Side-chain swaps in a nanobody against a Flavobacteriaceae toxin

The target is a toxin from Flavobacteriaceae, or possibly one domain of it: MAFYELSEQAEIDIAELYQYGIETFGLSQAQIYLIRLHEQFENLTENPEIGRDASIFSPDLLRYSYKTHAIFFKKSSNGILIVRVLGQKMDFKNKF

The starting nanobody, numbered sequentially along its chain like the target, was: QVQLQESGGGLVQPGGSLRLSCAASGLSISSYQASWYRQAPGKERELVATTKRSGLFSQYADSVKGRFTISRDNAKNTVSLQMNSLKPEDTAVYYCNLNRHSDYGYEDYWGQGTQVTVSS

Backbone model:
């Protein structure tokens, strides 16, 4: 069974978006968003081909958009590695 | 020096329960993703359960979903695996793993393993 892993930077990204969600939309909505985000990571693990090429930013990088965020990931031998979870309107140039 | 020590393995009848514990020293588990792997004789090591650094996301192998629960206690610096409704096919050596993917590379640490035997 394939599993997803999170990079240290992706863990920080998720903590930041969670805190923003709590401050902006409240605890319940922030928690719901995390559950949905986890579901996206599982879907990407099972279907990594739905990711779009993002190698312009870093070799072998893939990208998938969910709501207002871009999930950046790479394939691995056991599944996928989630590299970053960034706001879609951010400048990605210096994030990799 | 980093050490991971598993405990709680043993012989149990089908349908029984065991709780595995992994005590870490030389590091804080709060900085790591935590996992349990298992390896039966003649088979490849397989992931059983994992919980991410934050504790907000966990994943389980299909064969153990609903029966096993991974947990971490950062204050006690331990990772646990509660195993219920055990079956003969759960017989294996169980290993604790801590890992992280940082800008400086991949780190991981492994325990020595604890034997779980499910037999009537």
């Amino acid at each position: 069974m394939a599993f997803y892993e999170l990079s240290e930077q992706a863990e920080i990204d998720i903590a930041e978006l969670y805190q923003y969600g709590i401050e902006t939309f409240g605890l319940s909505q922030a928690q719901i968003y995390l559950i949905r985000l986890h579901e996206q990571f599982e879907n990407l693990t099972e279907n990594p081909e739905i990711g779009r090429d993002a190698s312009i930013f870093s070799p072998d990088l893939l990208r998938y958009s969910y709501k207002t965020h871009a999930i950046f990931f790479k394939k691995s031998s056991n599944g996928i590695l989630i590299v970053r979870v960034l706001g879609q309107k951010m400048d990605f140039k210096n994030k990799f | 020096q980093v050490q991971l020590q598993e405990s709680g393995g043993g012989l149990v009848q089908p349908g029984g329960s065991l709780r595995l514990s992994c005590a870490a020293s030389g590091l804080s588990i709060s900085s790591y993703q935590a996992s349990w792997y298992r390896q039966a004789p003649g088979k490849e090591r397989e992931l059983v359960a994992t919980t991410k650094r934050s504790g907000l996301f966990s994943q389980y192998a299909d064969s153990v979903k609903g029966r096993f629960t991974i947990s971490r206690d950062n204050a006690k610096n331990t990772v646990s695996l509660q195993m219920n409704s055990l079956k003969p096919e759960d017989t294996a050596v169980y290993y604790c793993n801590l890992n992280r993917h940082s800008d400086y590379g991949y780190e991981d640490y492994w325990g020595q393993g604890t034997q779980v035997t499910v037999s009537s």

Nothing here was measured in a laboratory; all structures and effects on binding are computational predictions.

The first variant, F57W/Q59N/N99G, was predicted to bind far worse than the starting design, which served as the reference. In CDR2, F57 had nestled among target Y4, L6, I14, L34, H38 and F41, while Q59 had lain against target F3 and Y4 and hydrogen-bonded to the Y4 backbone. N99, in CDR3, had only grazed target E5. The variant could not be placed reliably. Tryptophan may have been too bulky, or asparagine too short to reach the backbone.

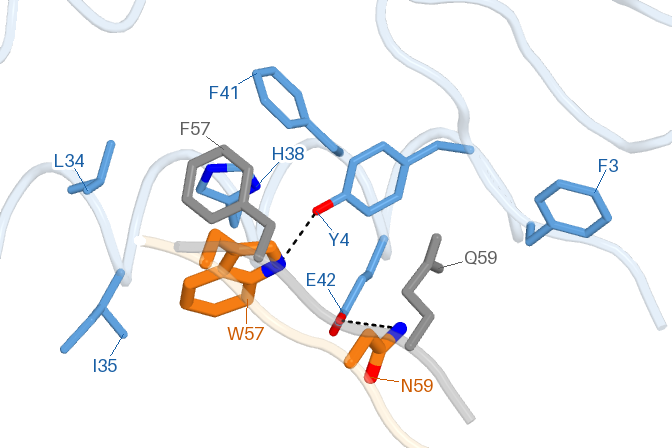
F57W and Q59N are shown near target F3, Y4, L34, H38 and F41, with old side chains gray, new ones orange and target residues blue. Dashes in these pictures mark polar contacts in a single prediction; the description keeps to bonds found in a majority of the models.

With K52R/L56Y/R100L, the modelled interface deteriorated. In CDR2, arginine at 52 stayed against target Y4 and L6, and tyrosine at 56 kept leucine's contacts with target Y18 and L34. Leucine at 100, in CDR3, still touched target E8 but could not form arginine's salt bridge. Binder F57 also lost target L6 and I14 while gaining I35, so a less well seated ring may have contributed.

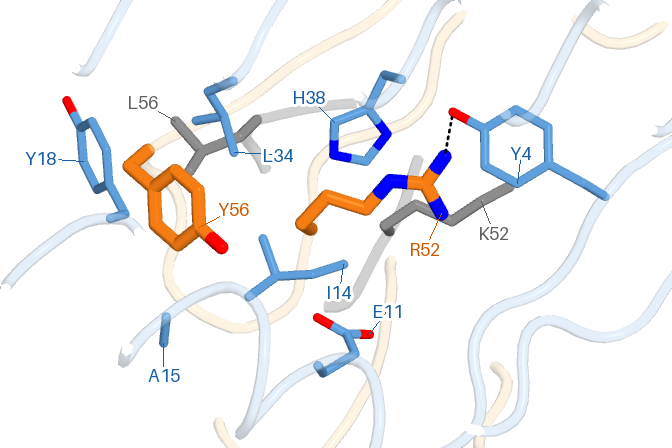
K52R and L56Y are shown with target Y4, E11, Y18 and L34.

Q59L alone was predicted to diminish binding sharply, and it left no dependable model of the complex. Leucine is close to glutamine in size but has no amide to bond with the backbone of target Y4. That bond to a strand of the toxin probably helped hold the nanobody in register.

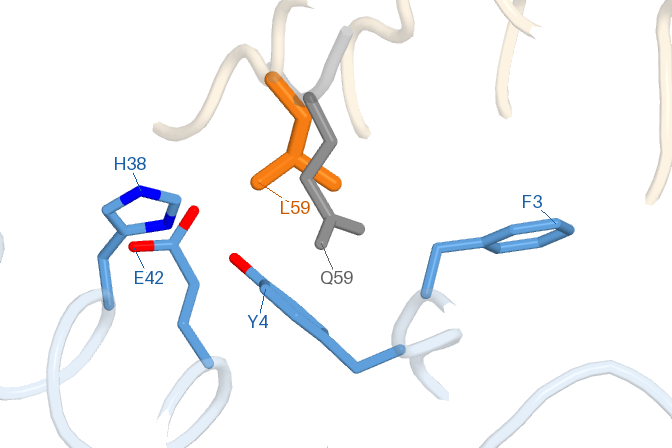
Q59L is shown beside target F3 and Y4.

Q59L/H101F was also predicted to bind far worse, with no trustworthy placement. H101, in CDR3, had hydrogen-bonded to target E5, rested against S7 and L81, and made a backbone-to-backbone bond with E8. Phenylalanine cannot supply the bond to E5, but Q59L had been so damaging alone that the effect of H101F remained unknown.

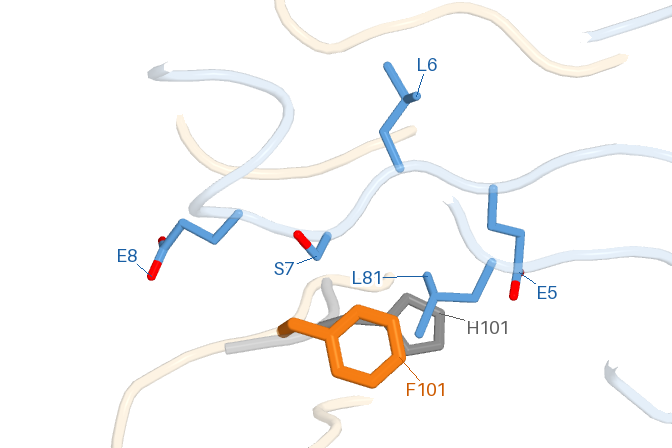
H101F is shown with target E5, S7, E8 and L81, with the variant laid onto the earlier design's pose.

The modelled interface deteriorated greatly with F57H/Q59I/N99T, and its geometry became uncertain. Histidine put a more polar ring where F57 had met mostly nonpolar target side chains, and isoleucine removed the amide at 59. Either could have mattered more than the change at 99, which had hardly engaged the target.

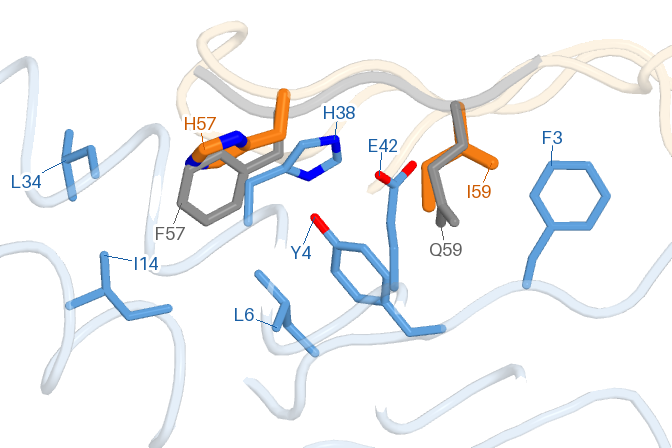
F57H and Q59I are shown near target F3, Y4, L6, I14, L34 and H38, with the variant laid onto the earlier design's pose.

S102E, in CDR3, was predicted to diminish binding. Serine had sat against target E8, so glutamate brought two negative charges together. Binder H101 next door lost its contact with target S7 and its backbone bond with E8, suggesting that repulsion had nudged the loop away.

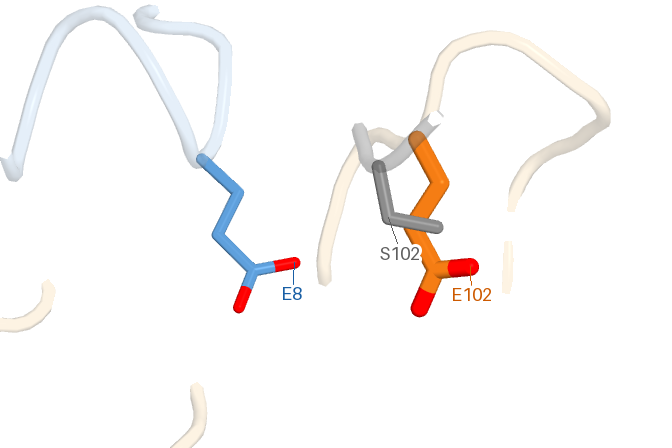
S102E is shown next to target E8.

R53Q, in CDR2, was predicted to boost binding and became the reference. Arginine had formed a salt bridge with target E8 and met E11 through close contact and a backbone hydrogen bond. Glutamine kept only the close contact with E11. Meanwhile Q33, in CDR1, settled against target E5 and L6, and binder L56 lost target L34. The contacts did not clearly explain the gain, but the salt bridge appeared dispensable, as exposed ones often are.

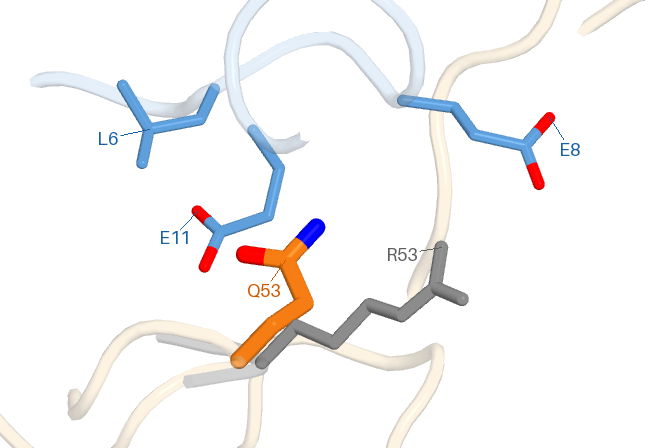
R53Q is shown with target L6, E8 and E11.

On this new reference, T50S/F57W/R100L was predicted to bind far worse and yielded no reliable arrangement. T50, in CDR2, had only brushed target F3, and R100 was now only just in reach of target E8, whereas F57 lay against target L34 and H38. The larger ring at 57 was thus the likeliest cause, though it was not tested alone.

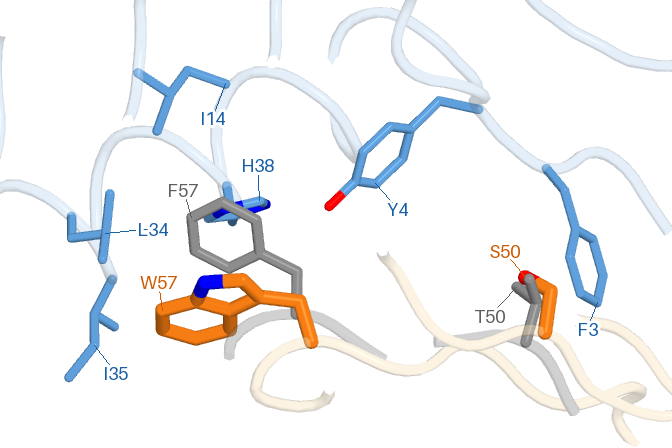
F57W and T50S are shown near target F3, Y4, L34 and H38.

Q53G/N99D made the modelled interface deteriorate markedly. Glycine at 53 exchanged side-chain contact with target E11 for a backbone hydrogen bond, and aspartate at 99 placed a negative charge beside target E5. Binder Q33 lost its contact with target E5 and its hold on L6, including a bond to that residue's backbone. Binder L56 and F57 gained nonpolar contacts, but these apparently could not offset the charge clash, the greater flexibility of glycine, or both.

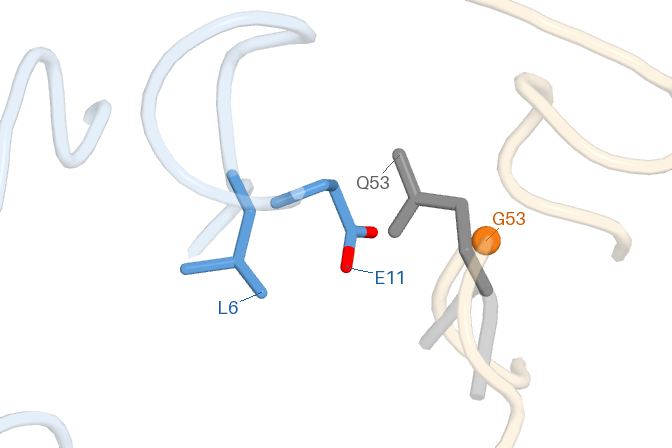
Q53G is shown with target L6 and E11.

The CDR2 pair K52S/S58Q was predicted to boost binding greatly, and both swaps were carried into the reference. Lysine at 52 had leaned on target Y4 and L6 and bonded to the Y4 backbone, whereas serine only skimmed L6 and E11. Position 58 scarcely reached target H38 before or after. The gains came elsewhere: binder L56 met target L34 and F57 met target F41, although binder Q33 eased off the side of target L6. Removing the long lysine may have let the loop settle more closely, but neither swap was tested separately.

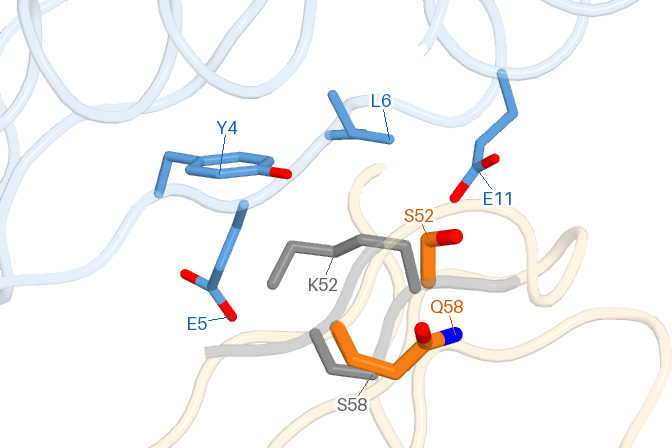
K52S and S58Q are shown with target Y4, E5, L6 and E11.

Q53R/Q59F was predicted to bind far worse, and the nanobody adopted a different pose. Arginine at 53 left target E11 to form salt bridges with E39 and E46. Phenylalanine at 59, unable to bond to the target Y4 backbone, lay against Q31, L34 and I35 instead. Arginine at 53 had suited the original pose in the starting design, so losing Q59 was the more plausible trigger.

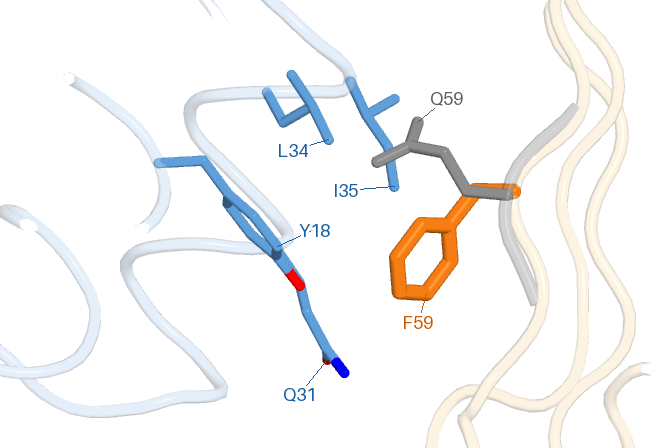
Q59F is shown with target Y18, Q31, L34 and I35, with the old binder laid onto the new pose.

With L56R/F57L/R100H, the modelled interface deteriorated severely and no placement could be trusted. Arginine put a charge where L56 had touched target Y18 and L34, leucine removed the aromatic ring at 57, and histidine replaced R100, which in this reference formed a salt bridge with target E8. Their separate costs could not be told apart.

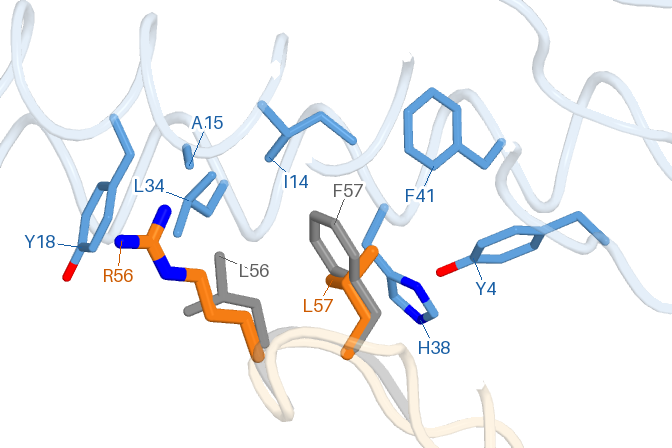
F57L and L56R are shown near target I14, Y18, L34, H38 and F41, with the variant laid onto the earlier design's pose.

F57S by itself was predicted to diminish binding steeply. Serine made hydrogen bonds to target Y4 and H38, but the contacts with L6, I14, L34 and F41 vanished, and framework residue L47 of the binder lost target M1. New polar bonds seemed a poor substitute for filling a hydrophobic pocket.

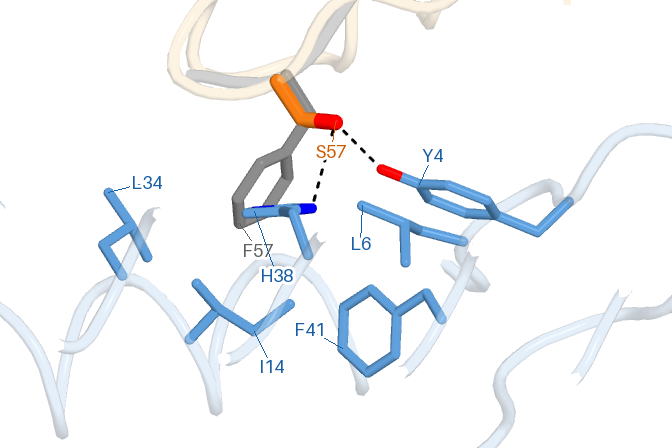
F57S is shown among target Y4, L6, I14, L34, H38 and F41.

Q33H/Q58H/Q59M was predicted to bind far worse, leaving the complex poorly defined. Q58 had been marginal at target H38, but Q33 and Q59 had bonded to the backbone of target L6 and Y4, respectively. Methionine has glutamine's reach without its amide, and histidine may have lacked the geometry to replace Q33, so both links were at risk.

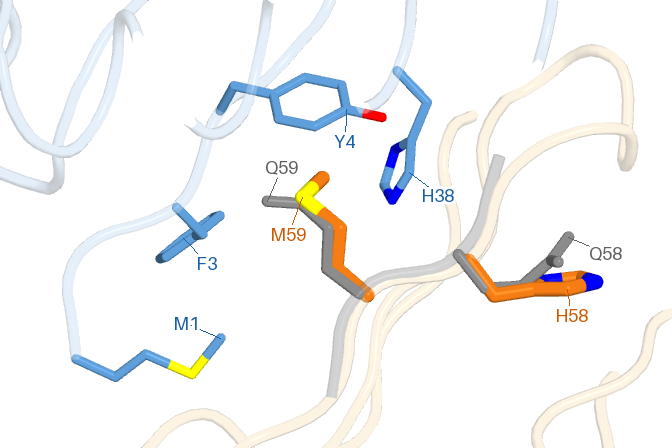
Q59M and Q58H are shown near target M1, F3, Y4 and H38, with the variant laid onto the earlier design's pose.

For S54N/F57L, the modelled interface deteriorated substantially and the pose shifted. S54, in CDR2, had lightly touched target E11, and F57 had filled its pocket. Neither replacement kept a consistent contact with the target. Although nonpolar, leucine may have been too small or poorly shaped to stand in for the ring.

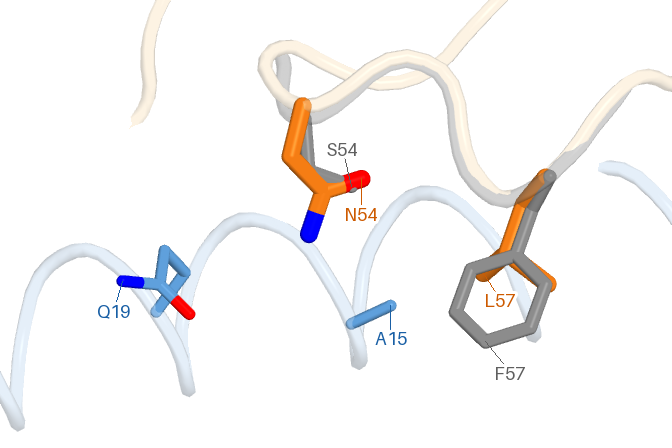
F57L and S54N are shown with target A15 and Q19, with the old binder laid onto the new pose.

I29V/N99K/D108N was predicted to bind better and became the reference. Positions 29, in CDR1, and 108, in CDR3, had no lasting target contact before or after. Lysine at 99, however, turned a glancing approach to target E5 into a salt bridge. Binder S54 also gained a hydrogen bond to target E11, while R100 lost its salt bridge with E8 and H101 lay less closely against E5. The new charge pair was the likeliest source of the gain, consistent with the poor prediction for the variant carrying aspartate here, though neither swap at 99 was isolated.

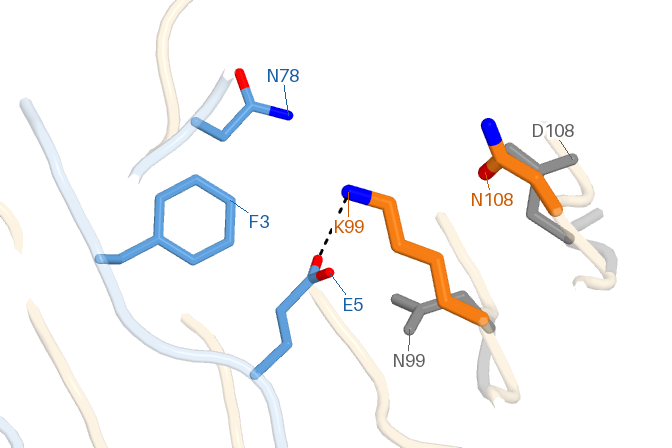
N99K and D108N are shown with target F3, E5 and N78.

This design was the best overall. It carried I29V/K52S/R53Q/S58Q/N99K/D108N, had a confidently modelled interface and was predicted to bind far better than the start: QVQLQESGGGLVQPGGSLRLSCAASGLSVSSYQASWYRQAPGKERELVATTSQSGLFQQYADSVKGRFTISRDNAKNTVSLQMNSLKPEDTAVYYCNLKRHSDYGYENYWGQGTQVTVSS

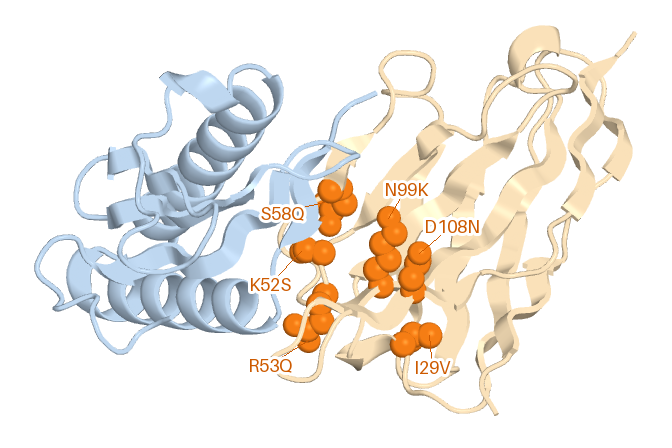
The final complex is shown with the target pale blue, the binder pale orange and the side chains that differ from the start as orange spheres.

The predictions favored two anchors in CDR2: phenylalanine at 57, filling the pocket of target L6, I14, L34, H38 and F41, and glutamine at 59, lying against target F3 and Y4 and bonding to the Y4 backbone. Every variant that replaced either was predicted to bind far worse, including a single swap at each. Around them, binder L47 and L56 provided nonpolar contact with target M1, F3 and L34, while Q33 and H101 met target E5.

On the toxin's acidic surface, the predictions favored lysine at binder position 99 opposite target E5, neutral polar residues at 53 and 54 beside target E11, and a small serine at 52, although the evidence at 52 and 99 came from combined swaps and S54 was simply retained. Salt bridges to target E8 appeared optional. The changes to avoid were acidic side chains facing E8 and probably E5, a smaller, bulkier or more polar residue at 57, and loss of the long amide side chain at 59.